# Minibinder design against a Rhodobacterales Mrr domain protein

The target was a restriction endonuclease type IV Mrr domain-containing protein from Rhodobacterales.

Target sequence, possibly a single domain: MKNVFLARRIVRLIEGAKINVTTEAASHSAIAALLAAQGMDVRSEVRLSAKSRVDLMVETIAIEVKTGHRRADILRQIKRYSEIDEVSEVILATAIAFPKSIKELGGKKLHIASLSRGWL

Starting minibinder: SQDEAVEEILRQFEAAAERASPEVKRKILRYFEKAVSEYRPSRRMREKIRAFENRLREEIRRAERQ

Predicted complex (target, then binder):
């Protein structure tokens, strides 16, 4: 079942919180805490296959936090998540400029959550 | 600086813990400890970390004594 409304809510929460992007691990943990405070069942470092582990997962929504990689490298990594049956939606939380016009990856919806660029 | 990063982490986690249930506060505490584990903060900042953790644990204990 597709969880598009839940994914949109998660994106709004992440973008509204102005998450500090000092490290990916700190951003990952802050997002997990934010979503848990909203009553969501958040799991971290979820192994989806022998070769795939996702930063965070809420129901069937995979959430990946990327702050310092090239767009092509990021897209290749999250495409692997979209190929896993347990994943219905993918959220990329990133400080890197991504066109929000990219709406699908591997036939599943891709949501971009823009992190605050408060680091210097 | 390391202290500036940890202070921002504190602010974010304090906001997340506000009005959270005891069960969610326990999860937030685990996430917080993981978030700060990669830093070597000053003594002053370690005291702030400990104060936040202790306050959150006390809030959990009070709520669970009902």
């Amino acid at each position: 079942m597709k969880n598009v409304f839940l994914a949109r809510r998660i994106v709004r929460l992440i973008e509204g919180a102005k998450i500090n992007v000092t490290t990916e691990a700190a951003s990952h943990s802050a997002i997990a805490a934010l979503l848990a405070a909203q009553g969501m069942d958040v799991r971290s470092e979820v192994r989806l296959s022998a070769k795939s582990r996702v930063d965070l997962m809420v129901e069937t929504i995979a959430i990946e936090v990327k702050t310092g990689h090239r767009r092509a490298d990021i897209l290749r990594q999250i495409k692997r998540y979209s190929e896993i049956d347990e994943v219905s939606e993918v959220i990329l939380a990133t400080a890197i400029a991504f066109p929000k016009s990219i709406k699908e990856l591997g036939g599943k919806k891709l949501h971009i959550a823009s992190l605050s660029r408060g680091w210097l | 600086s390391q202290d500036e990063a940890v202070e921002e982490i504190l602010r974010q986690f304090e906001a997340a813990a506000e009005r959270a249930s005891p069960e969610v506060k326990r999860k937030i505490l685990r996430y917080f400890e993981k978030a700060v584990s990669e830093y070597r903060p000053s003594r002053r900042m370690r005291e702030k970390i400990r104060a936040f953790e202790n306050r959150l644990r006390e809030e959990i204990r009070r709520a669970e004594r009902q």

All structures and binding changes described here were computed by a model, and none was measured.

## Helix 1 and its neighbours

In trial 1, E8Q+A16L was predicted to be helpful, and the variant became the template, the best design so far. In the binder's first helix, E8 had rested against target N20, whereas Q8 hydrogen-bonded to it and reached target W119. L16 kept alanine's contact with target A33 and added L34, a nonpolar surface suited to leucine. Binder Y31 also gained a backbone hydrogen bond with target S29. Neither replacement could be credited alone.

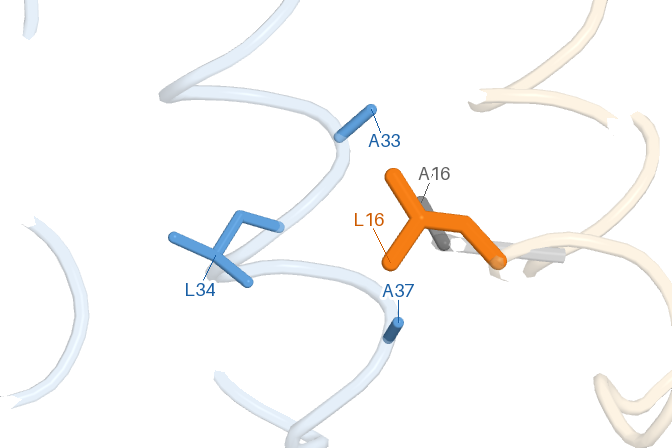
A16L beside target A33, L34 and A37, with the old side chain in gray, the new one in orange and target residues in blue. Each close-up shows one of several predicted models, with close polar atoms joined by dashes; the text goes by what most predictions agree on, which may be fewer bonds.

Trial 2, I9L+Y39H, left predicted binding about the same and was not kept. Binder L9 retained the contact with target N20 and added A26. In the binder's loop, Y39 had hydrogen-bonded to target N20 and leaned on T22, while H39 hydrogen-bonded to T22. Both replacements preserved the general character of the side chain, which may explain the tolerance.

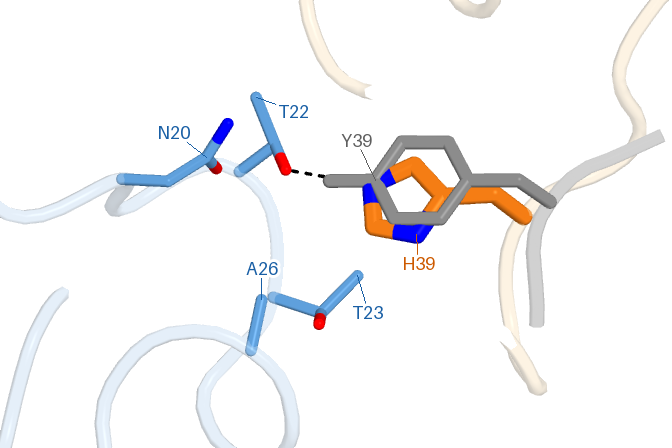
Y39H with target N20, T22, T23 and A26.

Predicted binding was weaker with L16Y+V24G in trial 3, so the template stood. Binder Y16 added target A30 to leucine's contacts with A33 and L34. In helix 2, V24 had only grazed target A36 and A37, and G24 grazed A36 alone. Binder Y31 lost its backbone hydrogen bond with target S29. Glycine may have destabilized the helix, or tyrosine may have been too bulky.

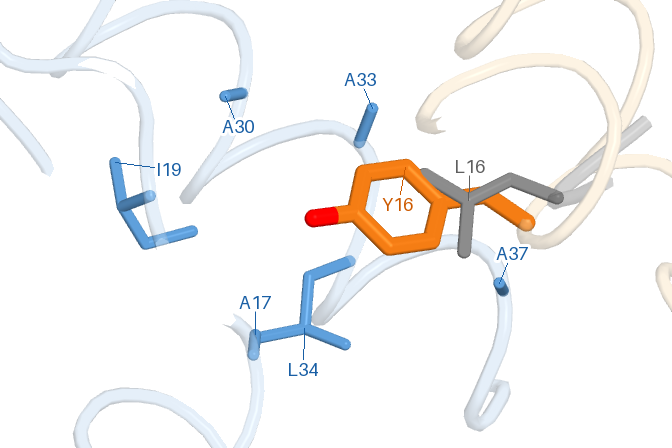
L16Y among target A17, I19, A30, A33, L34 and A37.

Q8D, in trial 4, was predicted to be harmless but brought no gain and was not adopted. The shorter aspartate gave up the hydrogen bond to target N20 and only skimmed N20 and W119. This suggested that the contacts of binder Q8 contributed little in this template.

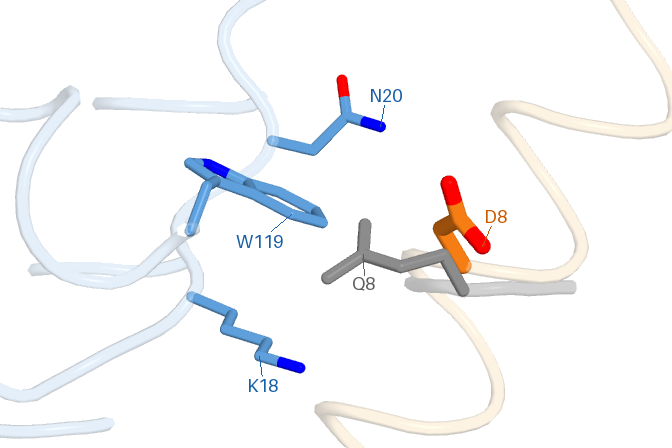
Q8D near target K18, N20 and W119.

## The binder's two contact helices

Trial 5 combined K34E+E38D, which was predicted to be harmful and was dropped. Binder position 34, in helix 2, lay at the fringe of target A25 and S29 before and after. In the loop, a faint contact from position 38 moved from target T23 to A25. These contacts did not explain the loss. Charge repulsion was one possibility, since binder K34 had formed a salt bridge with target E45 in the starting design.

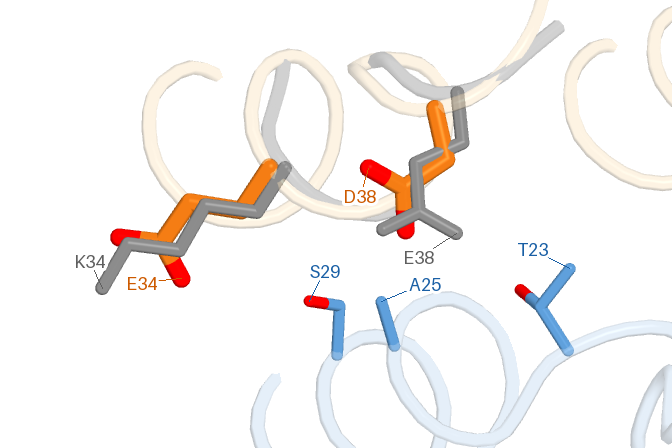
K34E+E38D with target T23, A25 and S29.

With Q8I in trial 6, predicted binding was essentially unchanged, and the template kept Q8. Isoleucine lay against target N20 without glutamine's hydrogen bond or its contact with target W119. Binder I9 shifted from target N20 to T22 and A26. Binder Y31 again lost its bond with target S29, so that loss probably did not account for trial 3.

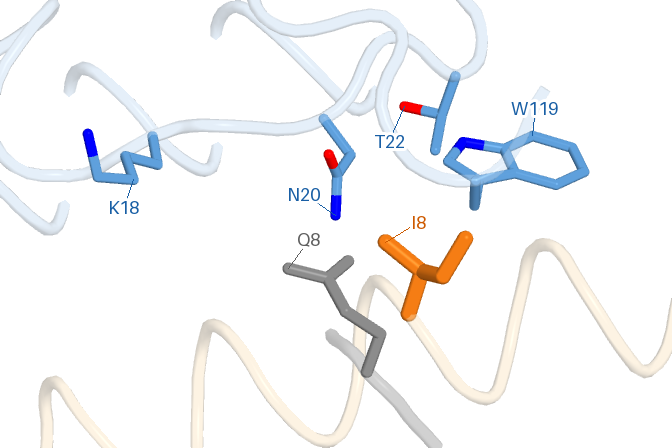
Q8I beside target K18, N20, T22 and W119.

In trial 7, Y31R made predicted binding far weaker and was discarded. From helix 2, binder Y31 had covered target S29, A32 and A33 and made the backbone hydrogen bond with S29. The variant could not be placed reliably, so its contacts were unknown. The small side chains of this target helix plausibly offered a flat surface better suited to an aromatic ring than to flexible, charged arginine.

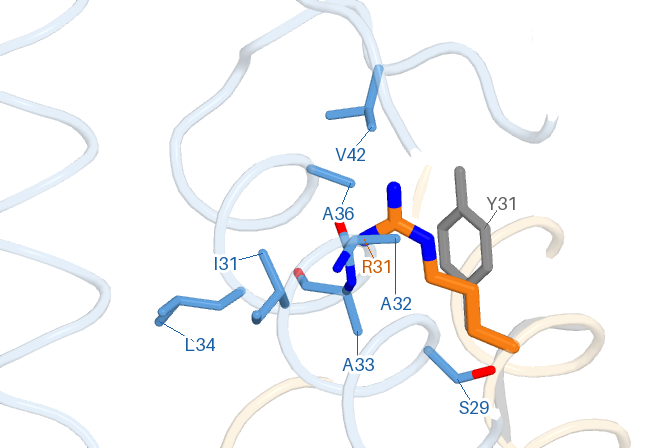
Y31R laid onto the earlier design's pose, with target S29, I31, A32, A33, L34, A36 and V42.

## The target loop around N20

A5S, in trial 8, made predicted binding far stronger and was carried into the template. Near the start of helix 1, binder A5 had scarcely reached target N20, and S5 hydrogen-bonded to it. Elsewhere, binder Y39 gained contact with target T23, while binder Y31 lost its bond with target S29. The likely benefit was a hydroxyl that could partner the asparagine while adding little bulk.

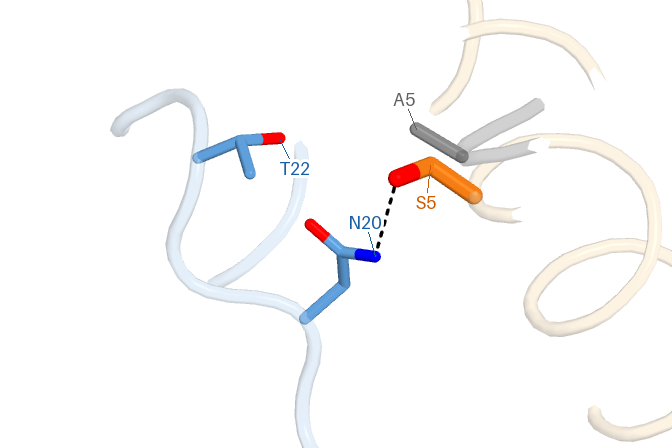
A5S next to target N20 and T22.

Trial 9, Q12I+Y39V, was predicted to be very harmful and was not retained. Binder Q12, in helix 1, had hydrogen-bonded to the backbone of target K18, which an isoleucine side chain cannot do, and I12 merely brushed target V21 and A30. Binder Y39 had bonded to target N20 and rested on T23, whereas V39 made no lasting contact. Either loss could have loosened the hold on the target loop.

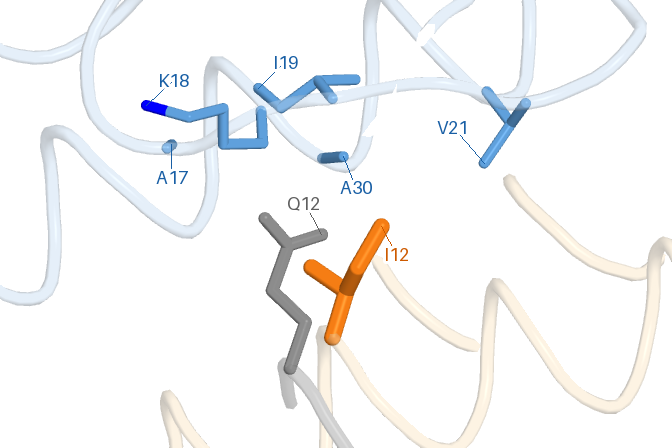
Q12I among target A17, K18, I19, V21 and A30.

Predicted binding was far weaker with Q8E in trial 10, and Q8 stayed. In this template, binder Q8 hydrogen-bonded to the backbone of target K18. E8 bonded to target N20 instead and still touched W119. Binder Q12 also lost its bond to target K18, and binder K34 its salt bridge with target E45. Glutamate cannot donate a hydrogen bond to a backbone carbonyl, which may have mattered in this arrangement, although the tolerated Q8D argued against a general penalty for acids.

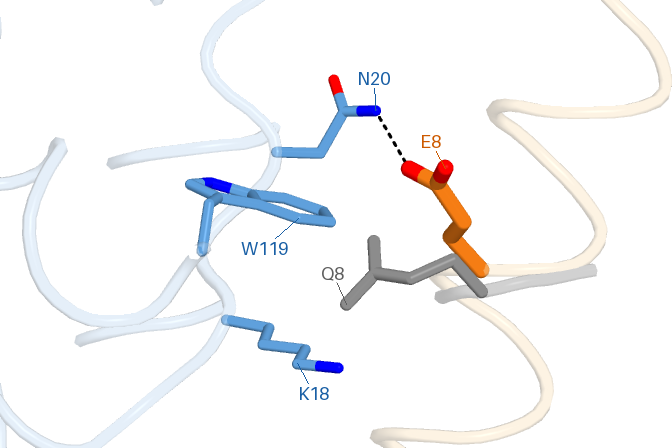
Q8E with target K18, N20 and W119.

## The target surface from T22 to S29

In trial 11, I9Y+A35Q was predicted to be strongly harmful and was set aside. Binder I9 had rested on target N20, and binder A35, in helix 2, had sat just within reach of target T23, A25, A26 and S29. The model found no dependable arrangement for the variant. Both replacements added bulk, so crowding was plausible at either position.

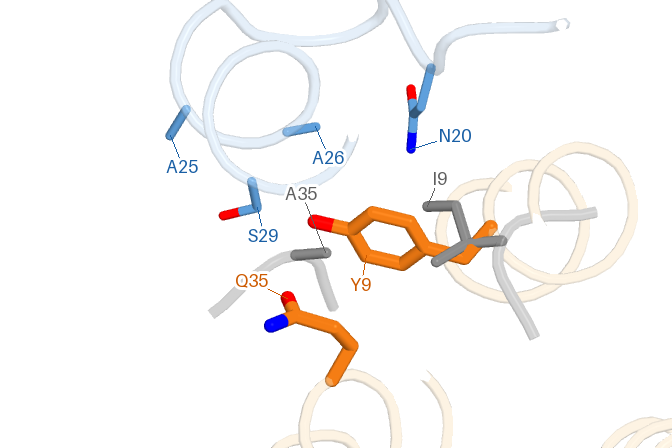
I9Y+A35Q near target N20, A25, A26 and S29.

A35M alone, in trial 12, also gave far weaker predicted binding, leaving the template unchanged. Again the binder could not be positioned with confidence. The light contacts of binder A35 probably marked a close approach to the target helix, with too little room for a long side chain, whether polar or nonpolar.

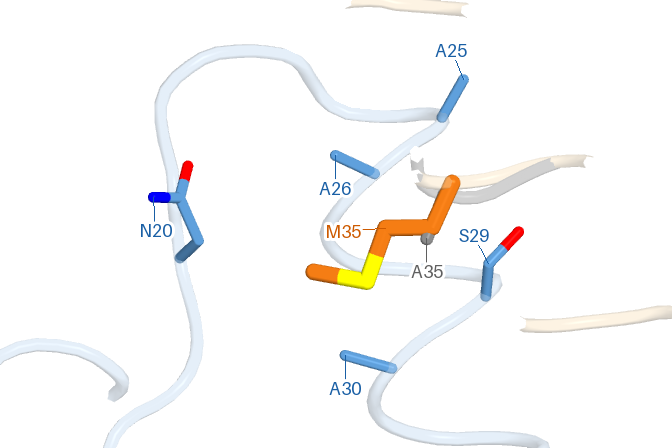
A35M with target N20, A25, A26, S29 and A30.

Trial 13, Y39A, weakened predicted binding and was not kept. Alanine lost tyrosine's hydrogen bond to target N20 and its contact with T23, and found no stable partner. The salt bridge from binder K34 to target E45 also disappeared, while binder S5 gained a bond to target T22. Taken with the histidine and valine variants, this suggested that the binder's loop needed a polar ring to reach the target.

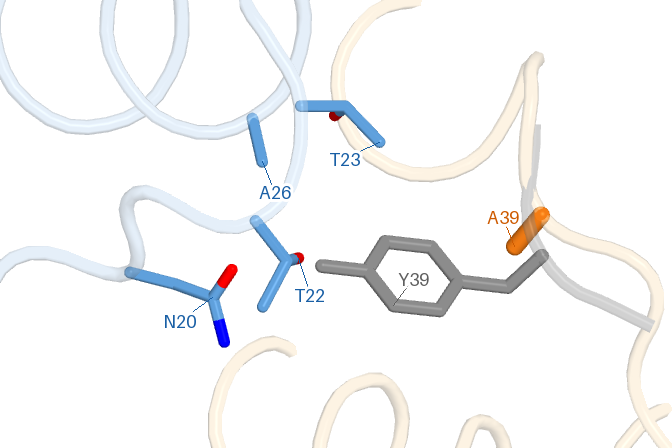
Y39A beside target N20, T22, T23 and A26.

## The middle of helix 1

In trial 14, Q12Y+E33K was predicted to be helpful and became the new template. Where binder Q12 had bonded to the backbone of target K18, Y12 lay against target K18, I19 and A30 and hydrogen-bonded to the A30 backbone, bridging loop and helix. Binder position 33, in helix 2, had no consistent target contact before or after, and its neighbour K34 lost the salt bridge with target E45. The contacts pointed to tyrosine, but the two replacements were never separated.

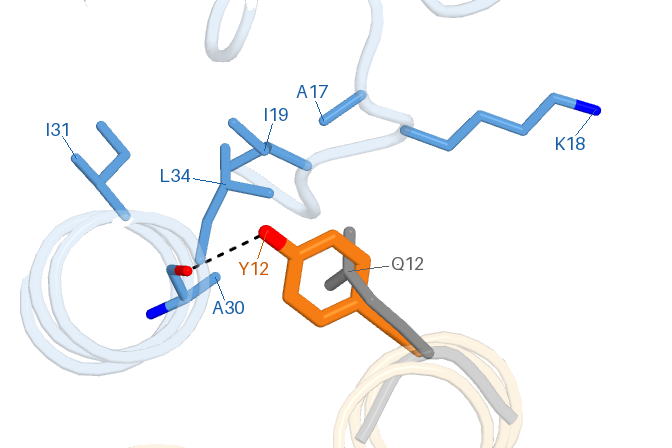
Q12Y among target A17, K18, I19, A30, I31 and L34.

Q8E+A15G, in trial 15, was predicted to be harmless, with no gain to carry forward. Like Q8 in this template, binder E8 hydrogen-bonded to target N20 and touched W119, although binder S5 lost its bond to N20. Binder position 15 had no regular partner in either form. The contrast with trial 10 may have arisen because Q8 no longer had a bond to target K18 to lose, though A15G clouded the comparison.

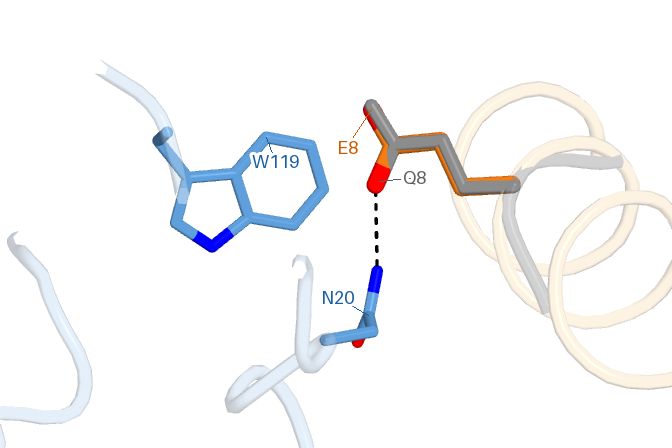
Q8E next to target N20 and W119.

Predicted binding held about level with Y12F in trial 16, and the template kept tyrosine. Binder F12 preserved the contacts with target K18, I19 and A30 but lacked the hydrogen bond to the A30 backbone. The ring therefore seemed to matter more than the hydroxyl.

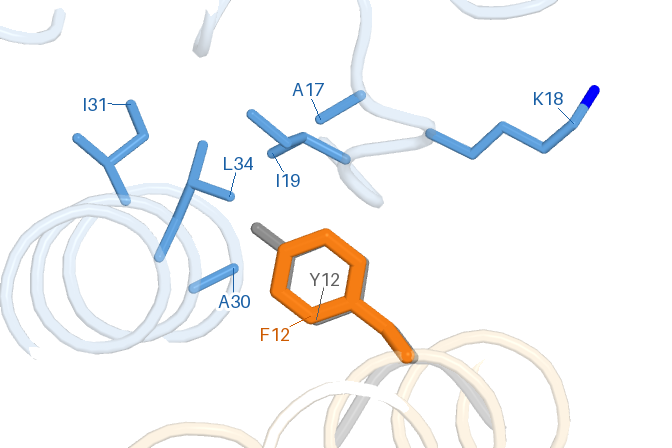
Y12F with target A17, K18, I19, A30, I31 and L34.

## The whole interface

The best design was the template from trial 14, carrying A5S+E8Q+Q12Y+A16L+E33K. Its predicted binding was far stronger than that of the starting design, and its interface was modelled with confidence.

Final minibinder: SQDESVEQILRYFEALAERASPEVKRKILRYFKKAVSEYRPSRRMREKIRAFENRLREEIRRAERQ

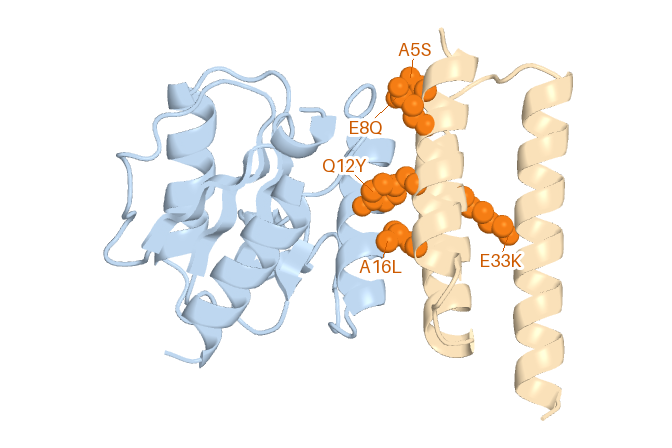
The whole final complex, with the target in pale blue, the binder in pale orange and side chains that differ from the start as orange spheres.

At target N20, the predictions favored hydrogen-bonding partners, most clearly serine at binder position 5, with isoleucine or leucine alongside at position 9. Glutamine was the safest choice at binder position 8, where tolerance appeared to depend on the template. Near target T22 and T23, binder position 39 did best with a polar ring, tyrosine or possibly histidine.

Along the target helix, the predictions favored nonpolar coverage: an aromatic ring at binder position 12 between target I19 and A30, leucine at 16 against target A33 and L34, and tyrosine at 31 over target A32 and A33. Binder V24 met target A37, and binder F13, never varied, covered target S29, A30 and A33.

The predictions argued against arginine at binder position 31, a long side chain at 35 and a small one at 39. They also disfavored L16Y+V24G, K34E+E38D and Q12I+Y39V as pairs, without showing how the cost was shared within each.